Side-chain swaps in a minibinder against the ribonuclease P protein component

The target was the ribonuclease P protein component from Actinomycetota.

Target sequence: MRGEEVCLVRTIKSSREIDSLFRESRRISTSLITALIKITPEGRGQDGRVAFIAGKRMGNAPTRNRAKRVMRETVRRAGGPWPGVDVVLISNARTGSAKPRSLDAAVASLVERAGINS

Starting minibinder sequence: DSKEEAMEILEDMAKNPKKEDLVEEDGELVYPGAAPLAVYLFEDVSLDQLKDMLKRLKKMKKNPKYFKEFVENFINVAKYMIKRKSQ

Predicted complex (target, then binder):
């Protein structure tokens, strides 16, 4: 069931949409993860979203998949997705091997610095 | 090389999308981080590098092993960024 479902990915063709990403995105980093944060588009009828990306210098696919998995688990523990914001979390080389408590602290720091839930 | 690392990430995303990374939005499946990621990656490269990446993305669009909708998004962001970096 994966080929057709994946092929429906929406194409962005508007320079206005792309320009909005530049102007409205915030970048906040810790030693373990980087967050790109944007206000959820109005009128979508949906809560905020979180996407998980394996970052640069991550090596092979199993390492990248582990990094995404641990970030996803950390966001669940932190109560995300968060209303009103779309977040992209990007891993680095340390993310996949970090202890859960360290990842929890990193996400908590990002949430506080971004003004989410404050 | 920042260019090669960025291309590896984009290529992997276009070749091996995971269902868990996709969300439903108004009856369509979307990868919510794809465009923001492309912006993030393209900021770190020079104009000349980005022009080279655009050439490679156009070739990727013609190769059936890549999901062309993802590649099209990367192309659109790259074109915008080239124009922006040229000013």
């Amino acid at each position: 069931m994966r080929g057709e479902e994946v092929c429906l990915v929406r194409t962005i063709k508007s320079s206005r949409e792309i320009d909005s990403l530049f102007r409205e995105s915030r970048r906040i980093s810790t030693s373990l993860i980087t967050a790109l944060i944007k206000i959820t588009p109005e009128g979508r009828g949906q809560d905020g979203r979180v996407a998980f990306i394996a970052g640069k210098r991550m090596g092979n696919a199993p390492t990248r998949n582990r990094a995404k998995r641990v970030m996803r688990e950390t966001v669940r523990r932190a109560g995300g997705p968060w209303p009103g914001v779309d977040v992209v979390l990007i891993s680095n080389a340390r993310t996949g091997s970090a202890k859960p408590r360290s990842l929890d602290a990193a996400v908590a720091s990002l949430v506080e610095r971004a003004g989410i839930n404050s | 090389d920042s260019k090669e690392e960025a291309m590896e990430i984009l290529e992997d995303m276009a070749k091996n999308p995971k269902k868990e990374d996709l969300v439903e939005e108004d009856g369509e499946l979307v990868y919510p981080g794809a465009a923001p990621l492309a912006v993030y990656l393209f900021e770190d490269v020079s104009l000349d590098q980005l022009k080279d990446m655009l050439k490679r993305l156009k070739k990727m669009k013609k190769n059936p092993k890549y999901f062309k909708e993802f590649v099209e998004n990367f192309i659109n962001v790259a074109k915008y960024m080239i124009k922006r970096k040229s000013q």

All structures and binding effects described here were inferred by computation, not observed in experiments.

With Y80F, in the binder's fourth helix, predicted binding held about steady. The tyrosine had lain against target S15, I18, D19 and F22 and hydrogen-bonded to D19. Phenylalanine gave up that bond and the S15 contact but kept the rest, suggesting that the ring mattered more than its hydroxyl. The starting design remained the running best.

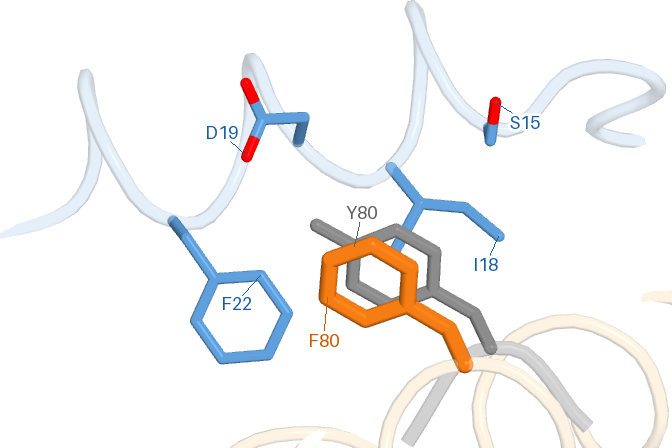
Y80F beside target S15, I18, D19 and F22, with the old side chain in gray, the new one in orange and target residues in blue. These views use one predicted model apiece and draw its polar contacts as dashes; the text goes by what most predictions agree on, which may be fewer bonds.

Together, P32V in a binder loop and P36L in the second helix left predicted binding essentially unmoved. The binder shifted, and position 32 traded target A51 for a faint contact with L21. Position 36 kept target L21 and exchanged V88 for target L36. The pair was not retained.

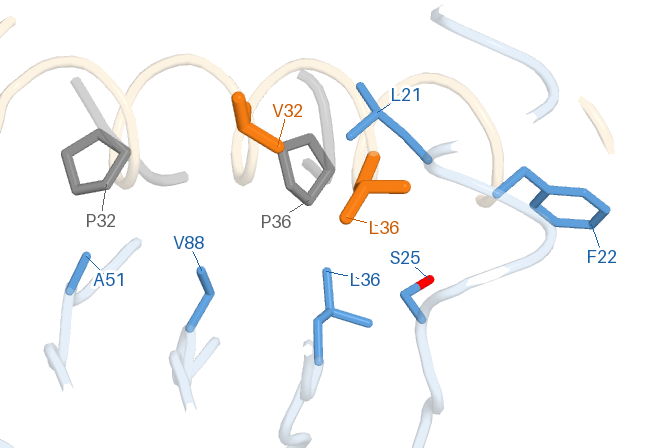
P32V and P36L with target L21, F22, S25, L36, A51 and V88.

If tested, E5M in the first helix would be expected to fall behind the running best. The glutamate had rested against target K56 and R57, whereas the methionine variant could not be placed reliably. Removing a negative charge beside these basic residues may have been responsible.

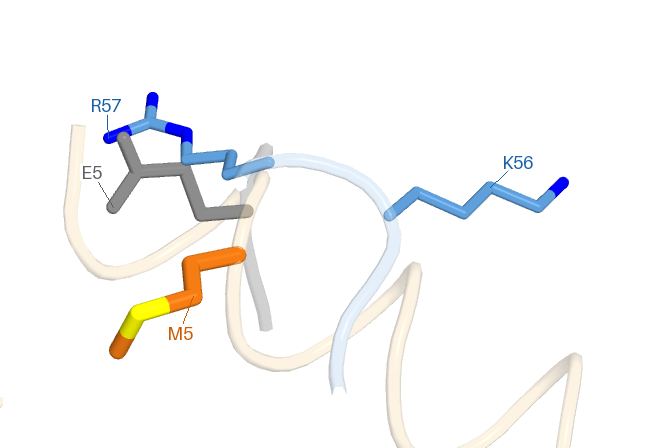
E5M near target K56 and R57.

The next change paired P36L with V77I in the fourth helix, and the modelled hold on the target was tighter. As the binder repositioned, residue 36 moved from target L21 and V88 to S25, L36 and K38, while residue 77 stayed on target I18. Larger hydrophobic side chains may have filled the interface better, although neither swap was tried alone. This variant became the running best.

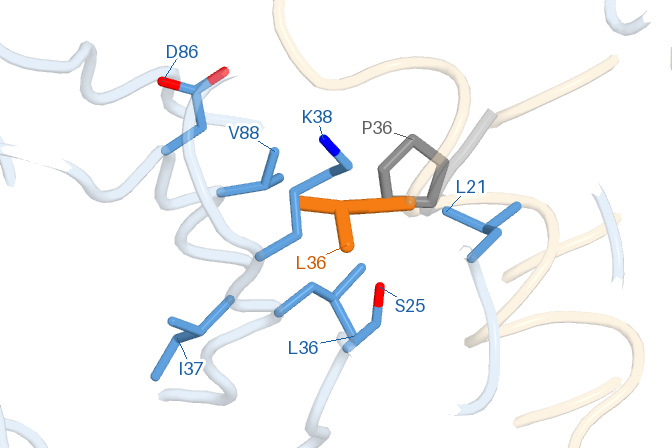
P36L with target L21, S25, L36, I37, K38, D86 and V88.

When P32V was applied to this new background, the predicted grip loosened. The proline had only grazed target R49, A51 and V88, and valine merely brushed L21. The binder moved, however, and its Y31 and F67 lost target I53 and L8, respectively. The swap was discarded.

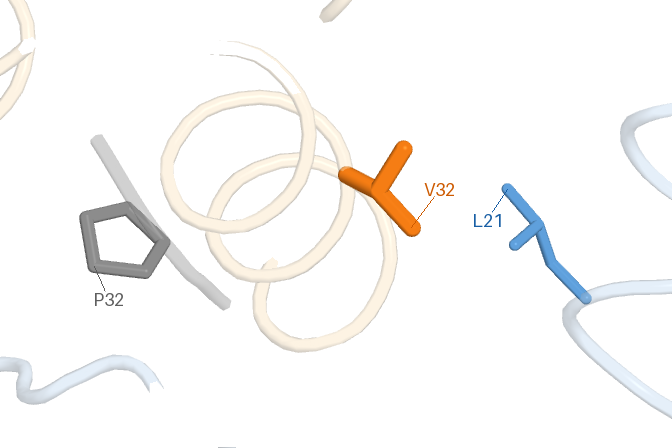
P32V near target L21, with the old binder superimposed on the new pose.

For P32L, the computed consequence was weaker binding. Leucine made fuller contact than proline, settling against target D86 and V88, but the binder again shifted and lost the same I53 and L8 contacts. More local contact evidently did not compensate.

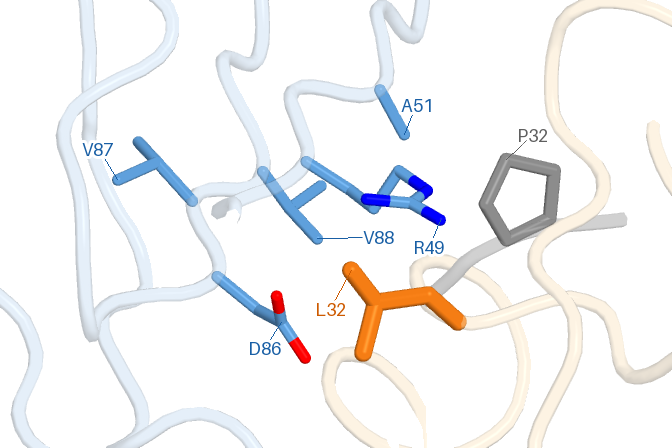
P32L with target R49, A51, D86, V87 and V88.

With P32Y, predicted binding deteriorated. The ring lay against target L21, away from the proline's neighbors, and in the altered arrangement binder Y40 lost target I90. Since valine, leucine and tyrosine all fell short on this background, proline's value probably lay in constraining the loop, and it was kept.

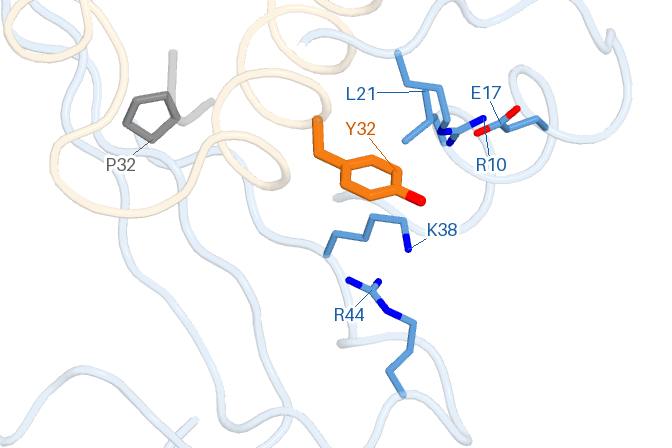
P32Y with target R10, E17, L21, K38 and R44, the old binder overlaid on the new pose.

F42V, in the second helix, pushed predicted binding downward. The phenylalanine had made no consistent contact with the target. Valine reached target F22, but the binder moved, and its F67 and F70 left target L8. The large ring may have supported the binder's own fold, and it was retained.

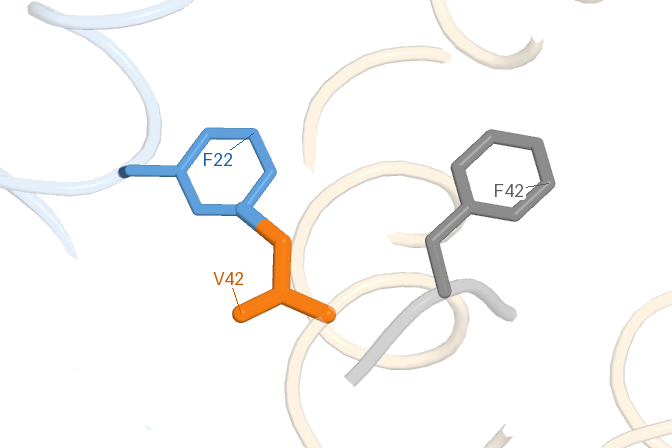
F42V beside target F22, with the old binder superimposed on the new pose.

In a test, the loop swap F67W would be expected to trail the running best. Phenylalanine had contacted target V6 and L8, whereas tryptophan lay against C7 and V9, and binder F70 also lost L8. The bulkier ring apparently suited this target loop less well and was not adopted.

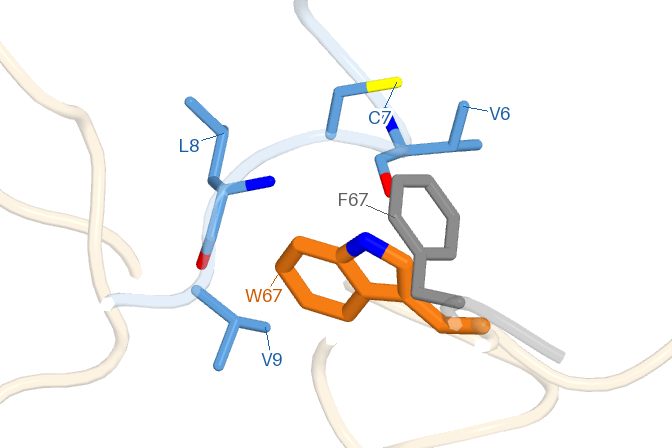
F67W along target V6, C7, L8 and V9.

The next change was D44Q in the second helix, and the computed hold was tighter. A salt bridge from the aspartate to target R27 gave way to a glancing contact from the neutral glutamine, which does not itself explain a gain. The benefit may have come from the accompanying repositioning, in which binder E5 formed a salt bridge with target R57 and binder P17 reached target V6. D44Q joined the running best.

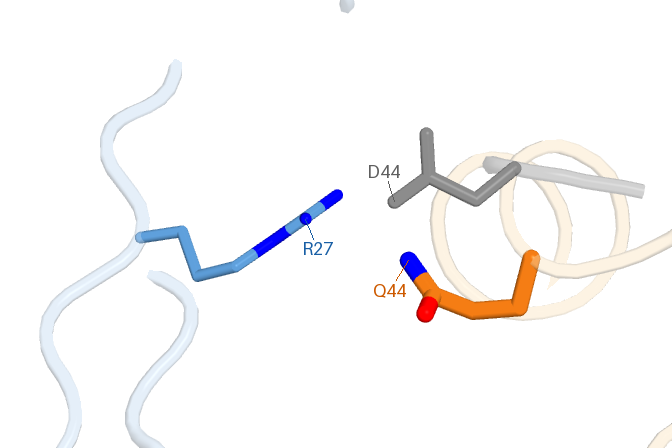
D44Q near target R27, with the old binder overlaid on the new pose.

With E5Q in the first helix and E24W in the first strand, the predicted grip loosened sharply. Glutamine stayed against target R57 but could not keep the salt bridge. E24 had only skimmed target G43 and R44, whereas tryptophan spread across R49 to A51 and D86 to V88. The binder shifted, and its I9 and V23 lost target I53 and R44, respectively. Either swap could have caused the decline, and neither was kept.

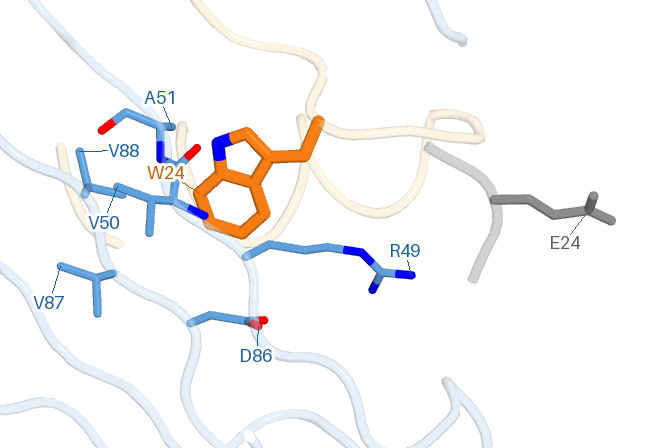
E24W against target R49, V50, A51, D86, V87 and V88, with the old binder superimposed on the new pose.

For N73L, in the fourth helix, the modelled consequence was much weaker binding. The asparagine had hydrogen-bonded to the backbone of target R10 and I12 and lain against T11 and I12. Leucine kept only a nonpolar contact with I12, and the binder moved. Although similar in size, it lacks the amide that this exposed backbone probably needed, so N73 stayed.

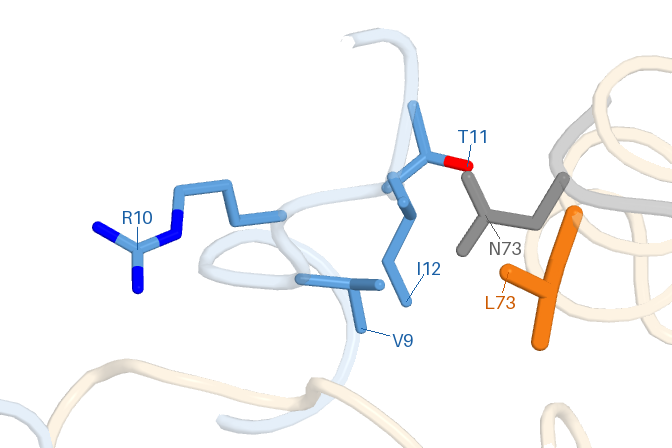
N73L beside target V9, R10, T11 and I12.

With P17V, in a binder loop, predicted binding improved greatly. The proline had touched target V6, while valine had no persistent partner on the target, so the effect was presumably indirect. Binder L29, in the second strand, gained a backbone hydrogen bond with target L8 and a contact with C7, and binder D12 formed a salt bridge with target K68. Releasing the proline's constraint may have let the strand pair better with the target. This variant became the running best.

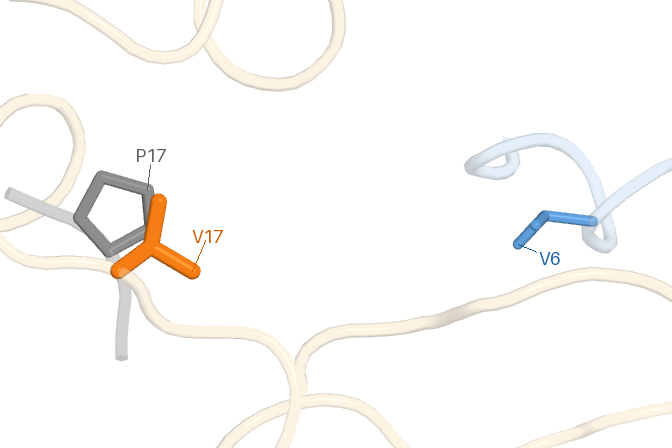
P17V near target V6.

M13W, in the first helix, drove predicted binding down. Methionine had rested on target I53, and tryptophan added A51. However, binder I9 lost I53, and binder L36 lost target S25 and K38. The rigid ring may have crowded a site better served by flexible methionine, which was kept.

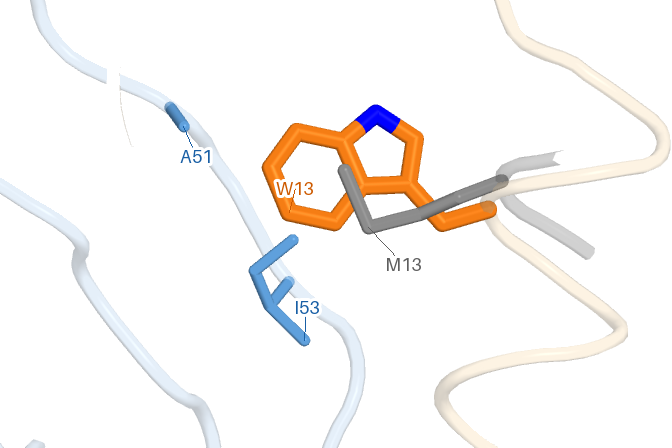
M13W with target A51 and I53.

If tested, Y40F in the second helix would be expected to finish far behind the running best. Tyrosine had contacted target R27, L36 and I90, while phenylalanine kept R27 and L36 but exchanged I90 for S25. The hydroxyl may have helped seat the ring, although no hydrogen bond was identified to account for so large a loss.

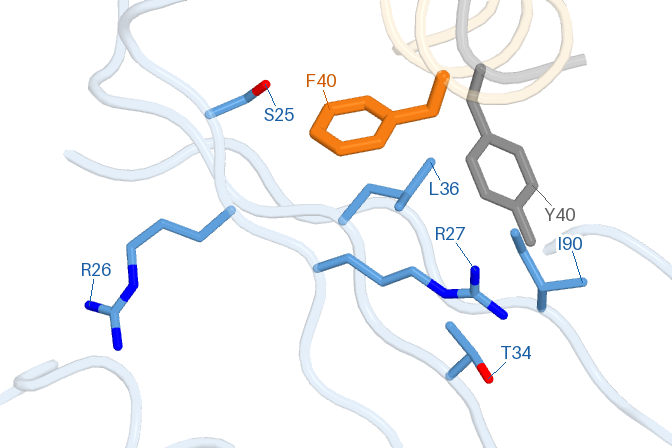
Y40F among target S25, R26, R27, T34, L36 and I90.

The next change was L22I in a binder loop, and the predicted hold was looser. Leucine had only brushed target V9. Isoleucine engaged V6, but binder L29 lost its contact with V9 and its backbone bond to target L8. Branching close to the backbone may have disturbed the strand pairing, and the swap was dropped.

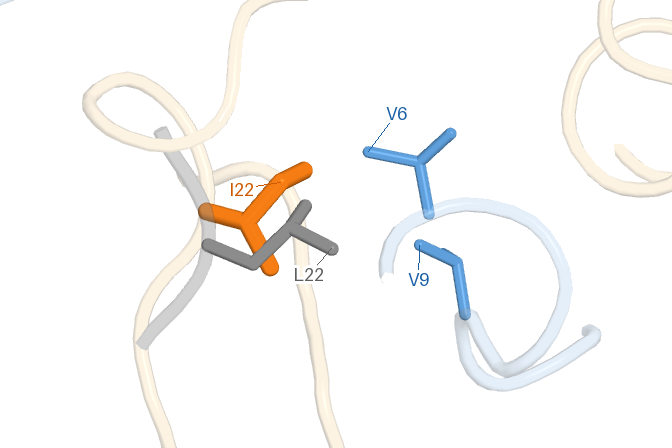
L22I near target V6 and V9.

With Y40L, the modelled grip loosened sharply. Whereas tyrosine had spanned target R27, L36 and I90, the leucine variant gave no dependable bound arrangement. Together with Y40F, this suggested that hydrophobicity alone was insufficient and that the whole tyrosine side chain mattered.

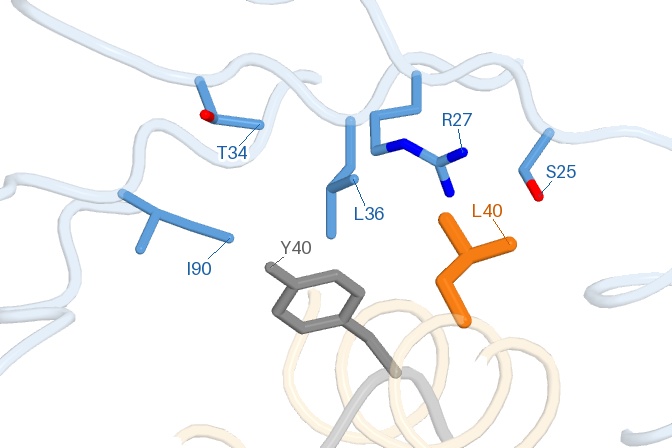
Y40L with target S25, R27, T34, L36 and I90.

The best design overall carried P17V, P36L, D44Q and V77I. It was predicted to bind far better than the starting design, and its interface was modelled with confidence.

Final sequence: DSKEEAMEILEDMAKNVKKEDLVEEDGELVYPGAALLAVYLFEQVSLDQLKDMLKRLKKMKKNPKYFKEFVENFINIAKYMIKRKSQ

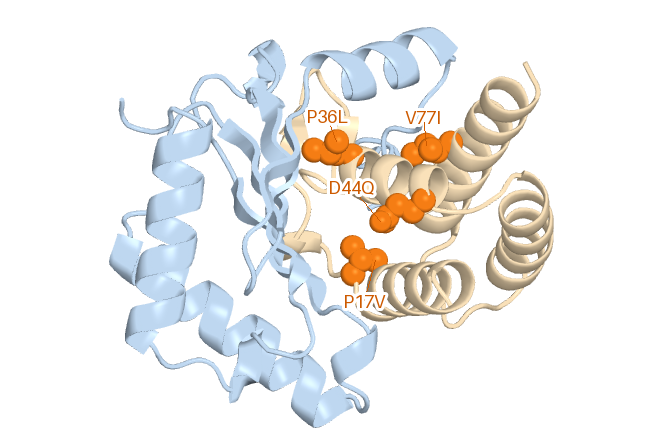
The final complex, with the target in pale blue, the binder in pale orange and side chains that differ from the start as orange spheres.

Overall, the predictions favored a binder that combined hydrophobic packing with hydrogen bonds to the backbone of the target's early loop. The clearest preferences were tyrosine at binder position 40, against target R27, L36 and I90, and asparagine at 73, bonded to the backbone of target I12. Binder L29 paired with the backbone of target L8 and R10, an arrangement seen with valine at 17 and leucine at 22. Aliphatic side chains at binder positions 9, 13, 36, 37 and 77 covered target I53, L36, V88, I90 and I18, while position 80 accepted either aromatic ring tried. At the edges, binder D12, E25, E28 and E43 met basic target residues and R84 met target D19, although neutral glutamine was preferred to aspartate at 44. The predictions disfavored replacing binder P32, shrinking F42, putting methionine at 5 or tryptophan at 13 or 67, and above all substituting phenylalanine or leucine for Y40, or leucine for N73.